The target is protein canopy-1 from zebrafish (Danio rerio): KKDEALYCSACMAIADEINYSISQTDPKKMIHVGGFRLKPDGSLTDKKVPLARSETYLTELLEEVCKSMSDYALYENPDTKEKSYKRFAPRDNDGGNFPDFKNFKFDGPESSSALKFACESIVEELEDDIISLFASDSDHVAKTLCSEVSDHCKSSVFQHSEL

The starting binder is a nanobody: ELQLVESGGGLVQAGGSLTVSCAASGDISSALLMGWSRQAPGKERELVAEITSRGVTAYADTVKGRFTISRDNAKNTLYLQMNSLKPEDTAMYYCAAVSLFPDGRHDLHWGQGTQVTVSG

Predicted starting complex, target first:
């Protein structure tokens, strides 16, 4: 039986990192798809998609996403003593809304290495699903990926919350 | 092993300014995150400001707009510029760094602290 908290955290971190990376791209930047195929009238296919929704971009993101797990560490909720992996490194959009250093367990075998391993396992298992969900700009990607397409998170994790 | 030593604390009047510094014994260029926390007597330590290796900063709401965190990797030094100081900013200020071992594990380092006292 796999560590539920570890794999749920890894799955949600994958979705969060991809969403963040997409948010850092120019939403108006487009690329051509269709290549060298000819239409019946002899003209070339001239279909454009947003760069951040392209298979090339998303595939390249997935090749590197698990390296970002070094920005996550085991977090212990001070009230409930529940453990999960959370991002300790701030992003551009904060106002101090991240957990305090003191609740992270940096010093031990429960480091980001375990999260990276879980991330790599999930990417290997779900790569096509991840690409499809982000390419289609689906709502609630974390919920769909982590509690519907897979069972890494319980559905209750997403009650009343995720868009 | 990274060691952190704070300095620059002292007594300052309300409305004044002060810079505290954190000197590191080793190369901080690989530190994923550095930051300042503070602890007033009888209270729990609280986060004040953080800065990543790429320069992304975050601040507690109580200090935003008044405090500025910066790091100088060439000098292996972290700074906190504190402006418009208030008596409630009185605390021991601690420097922290999160570094990464080659195997991907983290290590959290704390300094011993420097006292900042705001009077008036």

The site is mostly loop, with four target phenylalanines (Phe88, Phe98, Phe101 and Phe106) and Pro90 alongside polar residues. The nanobody meets it with all three CDR loops and part of its framework. Numbering is sequential along each chain, not by an antibody scheme. All structures and binding outcomes here are computed rather than measured.

Problem: Is the predicted effect of L32I, G35Y and H106Y on affinity positive, negative, or null?

Solution: Null. In CDR1, Ile32 keeps the contact with target Phe88 and Tyr35 adds one with target Phe101; in CDR3, Tyr106 reaches more of the target than histidine does. Losses elsewhere, including the salt bridge from binder Glu44 to target Lys102, may offset these gains. The starting design stays.

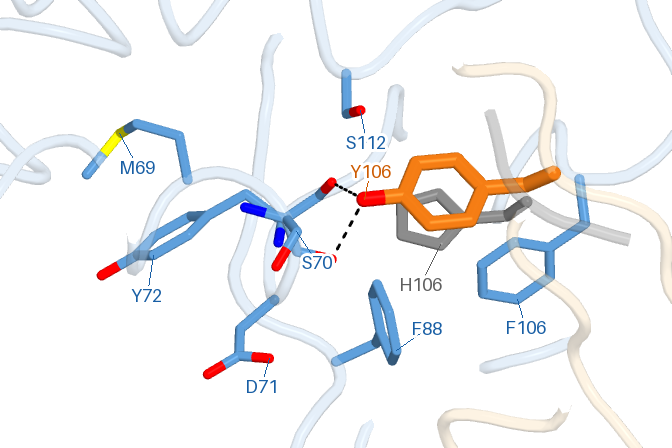
H106Y near target Ser70, Tyr72, Phe88 and Phe106, with the old side chain gray, the new one orange and target residues blue. Only one of the repeated predictions is pictured each time, with dashes for its possible hydrogen bonds; the text counts only contacts that most of the models share.

Problem: How does V98M change affinity for the target?

Solution: It is predicted to lower it. In CDR3, Val98 touches target Phe88 and Phe106, whereas methionine keeps only Phe106. A compact, branched side chain may fit these rings better.

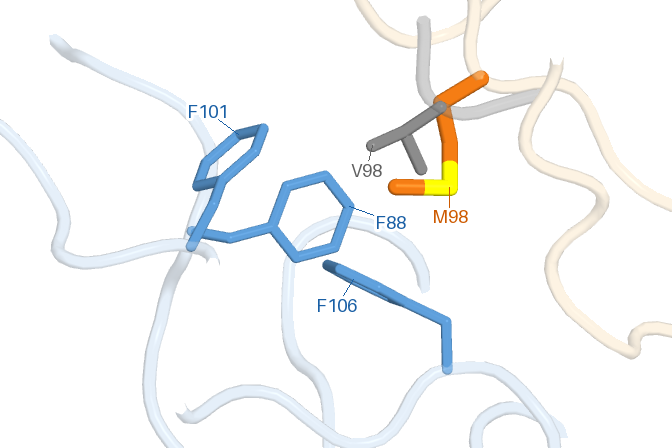
V98M with target Phe88, Phe101 and Phe106.

Problem: How would binding shift if the binder took on E50W, Y59Q and V98F?

Solution: It is expected to weaken greatly. The mutant cannot be placed reliably, so its contacts are unknown. Binder positions 50 and 98 already sit against target phenylalanines, so crowding is plausible, but no single mutation can be blamed.

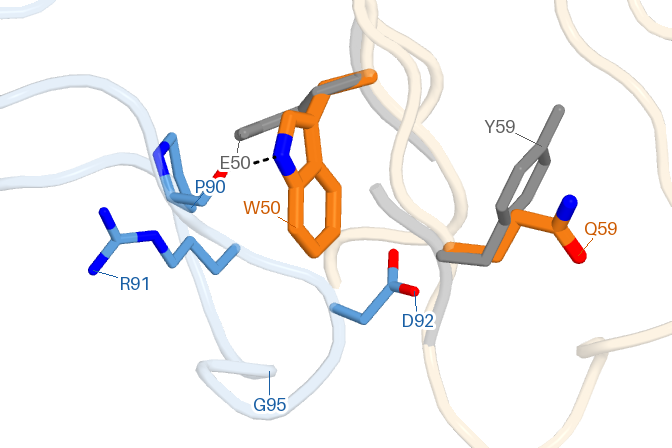
E50W and Y59Q near target Pro90, Arg91 and Asp92, with the old binder laid onto the new pose.

Problem: Is the modelled effect of H106Q positive, negative, or null?

Solution: Probably negative, though this is uncertain. Glutamine keeps the hydrogen bond to the target's Ser70 backbone and adds others to Tyr72 and Ser112, but loses target Phe88. Ring packing may be worth more here than extra hydrogen bonds.

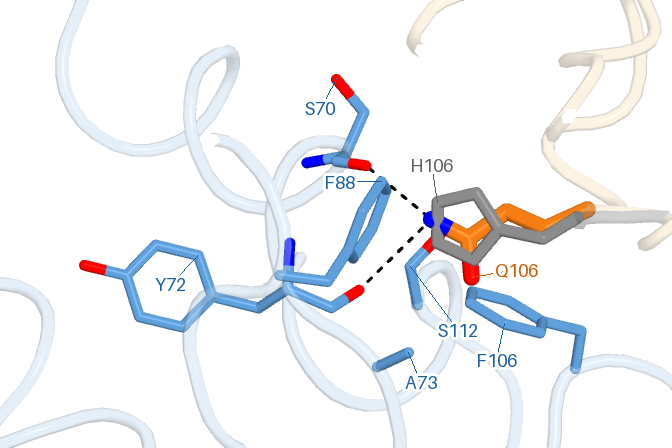
H106Q with target Ser70, Tyr72, Phe88 and Ser112.

Problem: How does E50F change predicted affinity?

Solution: It lowers it. This CDR2 residue keeps target Phe98 and trades target Phe101 for Pro90 and Pro99. Binder Leu33 and Ala58 lose Pro90, and binder Glu44 loses its salt bridge, suggesting that the ring displaces its neighbors.

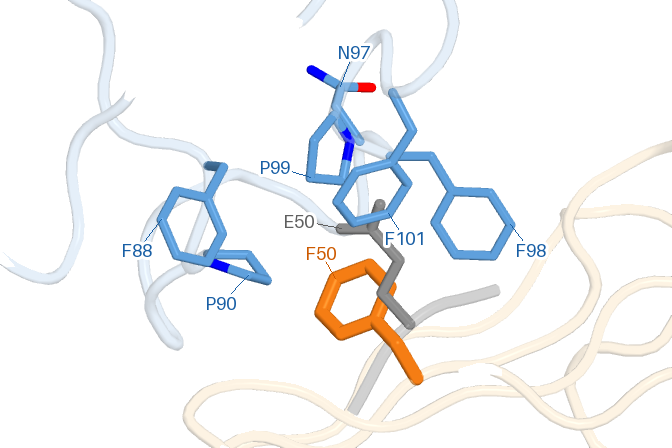
E50F with target Pro90, Phe98, Pro99 and Phe101.

Problem: How would binding shift with L32W, T52M and R105L?

Solution: It is predicted to weaken sharply. The original residues, one in each CDR, touch target Phe88, Pro90 and Ser111 respectively. No dependable complex emerges for the mutant, so contacts cannot explain the loss.

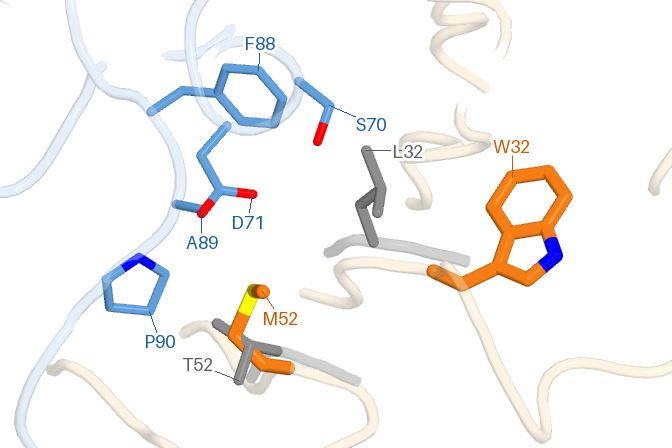
T52M and L32W near target Ser70, Phe88 and Pro90.

Problem: Is the computed effect of D107R positive, negative, or null?

Solution: Positive, making this mutant the best design so far. The binder's CDR3 aspartate has no lasting contact, while arginine grazes target Phe106 and Asp107. Binder Leu108 also gains a backbone hydrogen bond to target Asp107. Swapping a negative charge for a positive one near that acid plausibly helps.

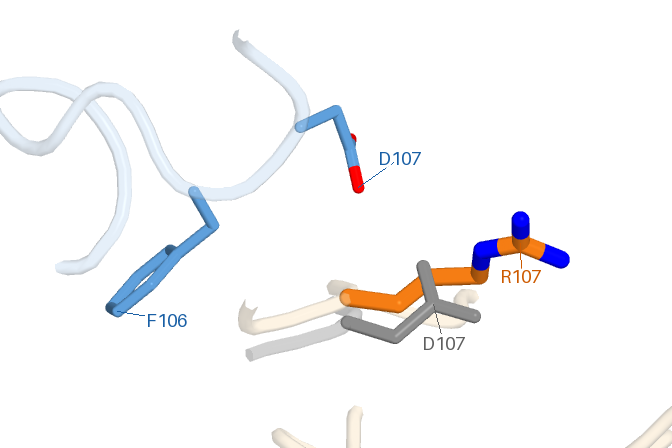
D107R with target Phe106 and Asp107.

Problem: How does adding Y59E change affinity?

Solution: It leaves predicted affinity about unchanged and is not kept. Both tyrosine and glutamate only brush target Phe98, suggesting that this CDR2 side chain contributes little.

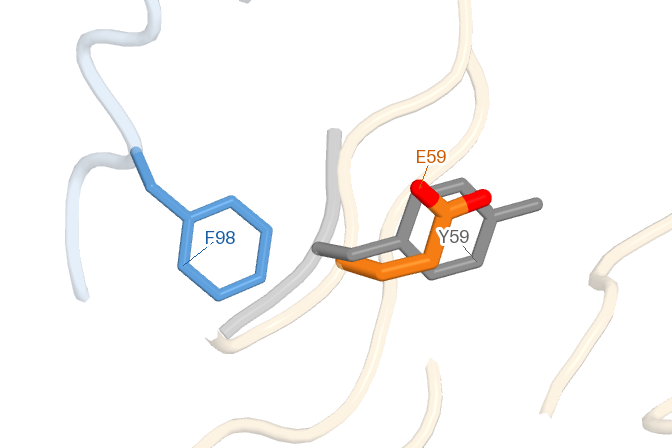
Y59E beside target Phe98.

Problem: How would binding shift if the binder took on L108I?

Solution: It is not expected to shift. Both isomers lie against target Phe101 and Phe106 and make the backbone hydrogen bond to target Asp107. Leucine stays in CDR3.

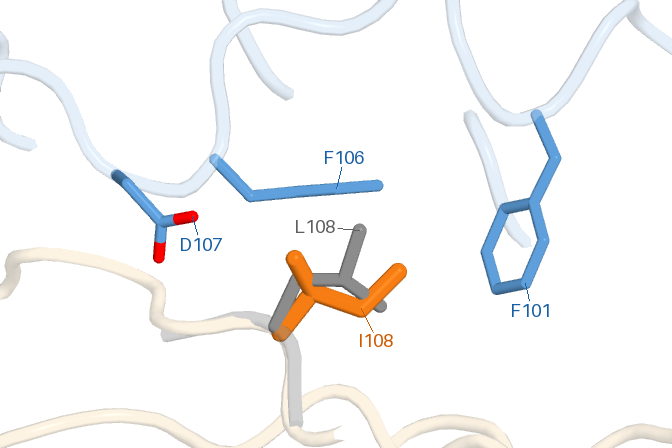
L108I with target Phe101, Phe106 and Asp107.

Problem: Is the predicted effect of E50M, A96L and V98F positive, negative, or null?

Solution: Negative. All three positions still meet target phenylalanines, but binder Asp103 and Gly104 lose backbone hydrogen bonds to target Ser113 and Ser112. Added bulk at the base of CDR3 may push its tip out of place.

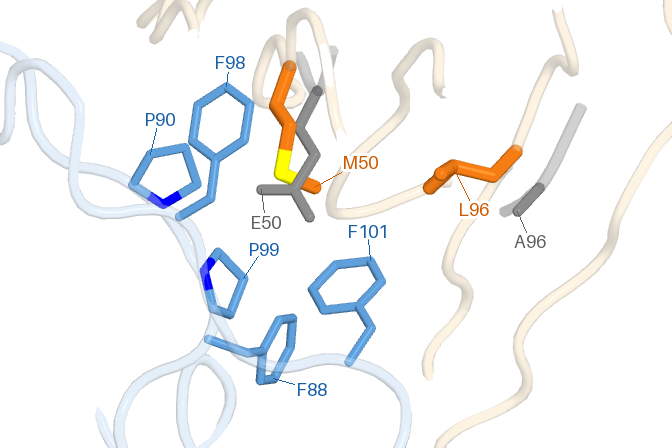
E50M and A96L with target Phe98, Pro99 and Phe101.

Problem: How do S53N, V98I and S99T change affinity?

Solution: They are predicted to raise it, and all three join the best design so far. Ile98 keeps valine's contacts with target Phe88 and Phe106 and adds Phe101. Binder positions 53 and 99 make no persistent contact before or after, so the slightly larger branched side chain is the likeliest cause, though it is not tested alone.

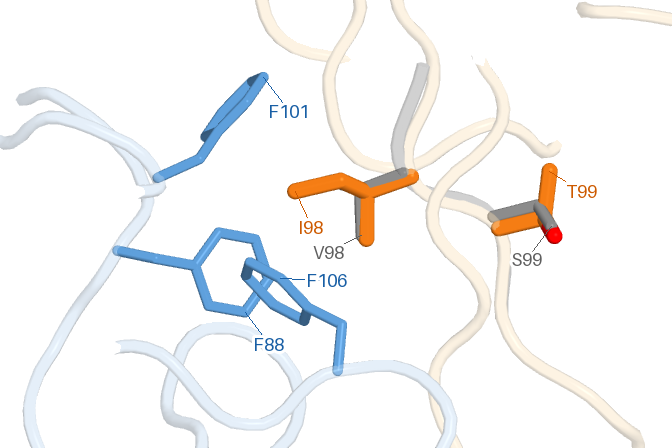
V98I and S99T with target Phe88, Phe101 and Phe106.

Problem: How would binding shift with T57K, T99S and R107H?

Solution: Modelled binding hardly moves, and none is kept. Histidine replaces arginine's salt bridge to target Asp107, seen in this comparison, with a hydrogen bond and packing, which may compensate. Binder positions 57 and 99 remain without steady contacts.

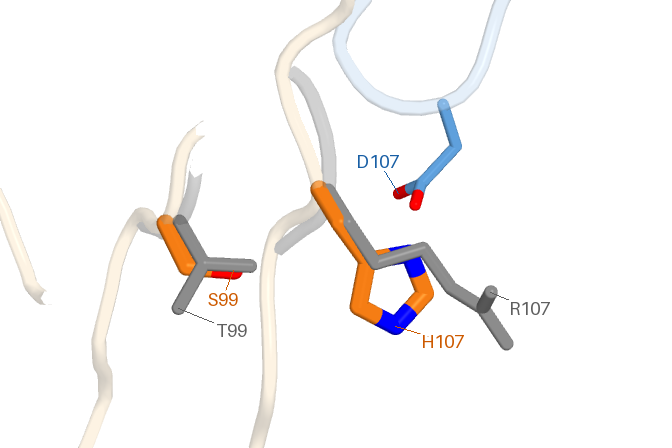
R107H and T99S with target Asp107.

Problem: Is the computed effect of E50F, A58I and G104Y positive, negative, or null?

Solution: Null, so the best design so far stands. In CDR2, Phe50 trades target Pro90 for Phe101, and Ile58 adds target Gly96 and Asn97. In CDR3, Tyr104 adds packing while keeping a backbone bond to target Ser112. Contacts lost by binder Leu32, Leu33 and Leu47 may cancel these gains.

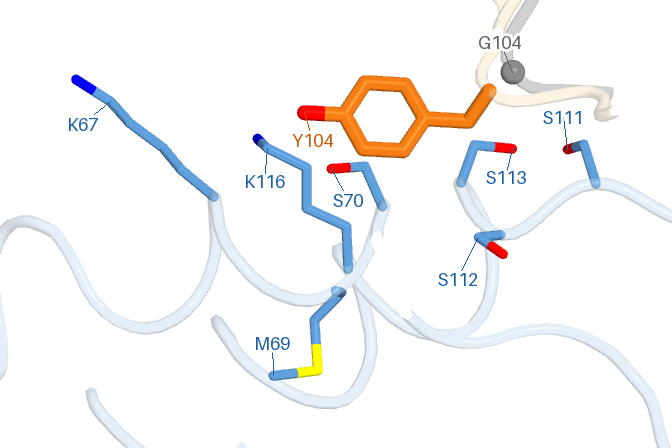
G104Y with target Ser70, Ser112, Ser113 and Lys116.

Problem: How do S30G, A31I and F101L change affinity?

Solution: They raise predicted affinity slightly and are carried forward. None of these CDR1 and CDR3 positions holds a stable target contact before or after, so the contacts leave the gain unexplained.

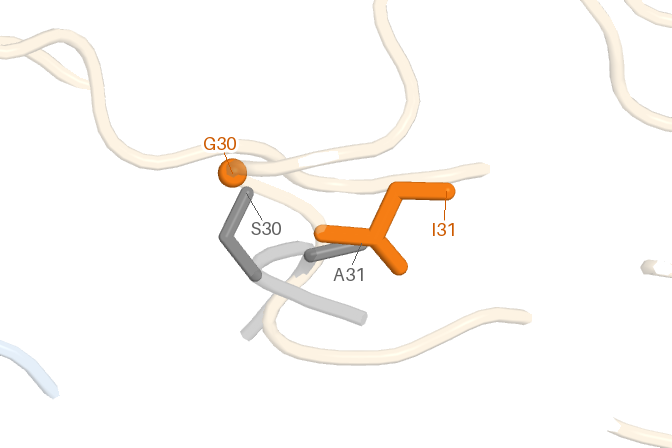
S30G and A31I, with no target residue close enough to draw.

Problem: How would binding shift if the binder took on T99S, L101G and R107D?

Solution: It is expected to weaken. Binder position 107 loses its light contact with target Asp107, consistent with repulsion between two acids. Binder positions 99 and 101 still lack steady contacts, although glycine could also loosen CDR3.

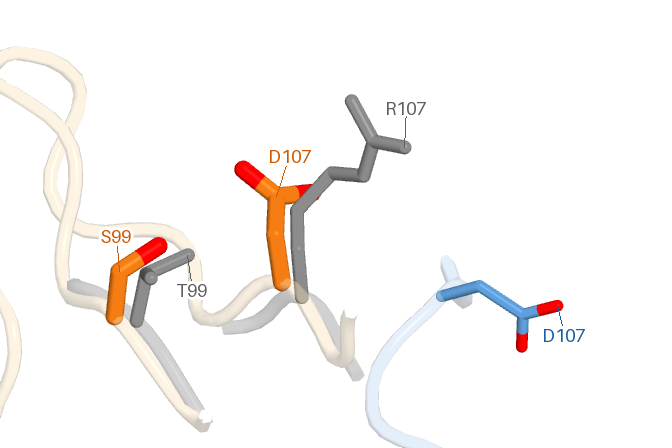
R107D and T99S with target Asp107.

Problem: Is the modelled effect of V56L, L100Q and G104Q positive, negative, or null?

Solution: Negative. In CDR2, Val56 spans target Pro90, Arg91 and Asp92, while leucine keeps only Arg91. The CDR3 glutamines add hydrogen bonds to target Ser112 and Ser113, but binder position 100 leaves target Ser70. Such bonds compete with water and may not repay the lost packing.

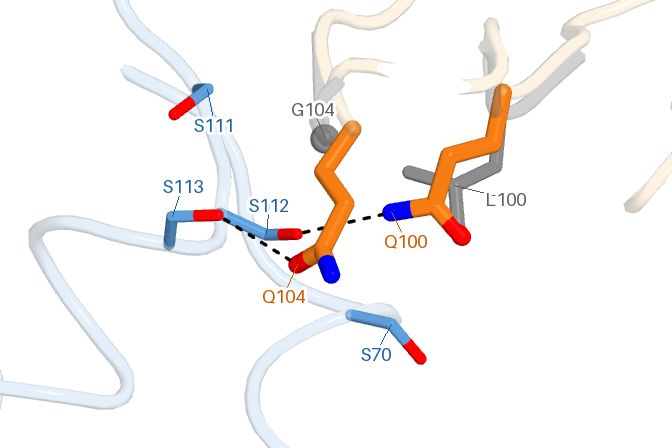
G104Q and L100Q with target Ser70, Ser112 and Ser113.

Problem: How do V56N, R107Y and L108K change affinity?

Solution: They are predicted to lower it greatly. Asn56 hydrogen-bonds to target Asp92 but gives up Pro90 and Arg91. Tyr107 touches target Asp107 without a complementary charge, and Lys108 swaps packing against target Phe101 for a bond to its backbone. Lost hydrophobic contact is a plausible cause, though the three effects cannot be separated.

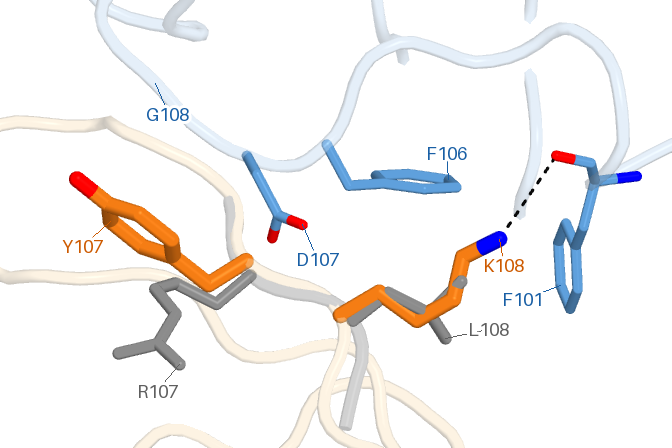
L108K and R107Y with target Phe101, Phe106 and Asp107.

The best design overall carries S30G, A31I, S53N, V98I, S99T, F101L and D107R, and is predicted to bind far better than the start: ELQLVESGGGLVQAGGSLTVSCAASGDISGILLMGWSRQAPGKERELVAEITNRGVTAYADTVKGRFTISRDNAKNTLYLQMNSLKPEDTAMYYCAAITLLPDGRHRLHWGQGTQVTVSG

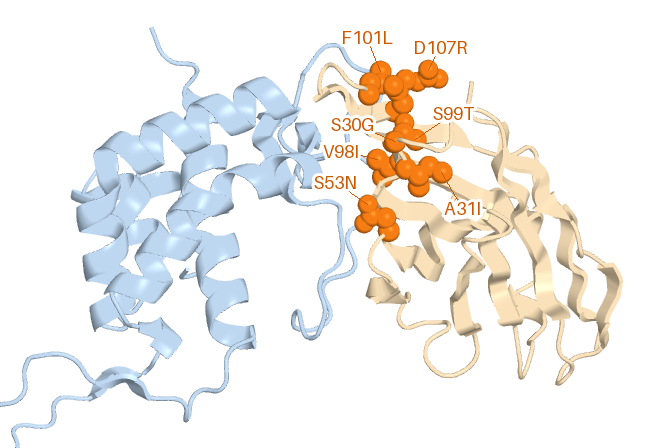
The whole final complex, with the target pale blue, the binder pale orange and side chains that differ from the start as orange spheres.

The predictions favor a closely fitted hydrophobic surface over the target's phenylalanines and Pro90. At binder position 98 they favor a branched side chain, with isoleucine reaching three rings, and at 108 either leucine or isoleucine. Binder Leu32, Leu33, Leu47 and Trp110 extend this cover, while the small Thr52, Val56 and Ala58 surround target Pro90. A ring appears useful at binder position 106, where histidine and tyrosine both reach target Phe88.

At the polar edge, the predictions favor arginine at binder position 107, with histidine apparently tolerated, and a CDR3 backbone that hydrogen-bonds to target Asp107, Ser111 and Ser112. They disfavor aspartate at binder position 107, methionine at 98, and phenylalanine alone in place of Glu50. Evidence from combined mutations also counts against phenylalanine at binder position 98 and polar replacements at 56 and 108. Above all, they argue against gaining new contacts at the expense of existing packing.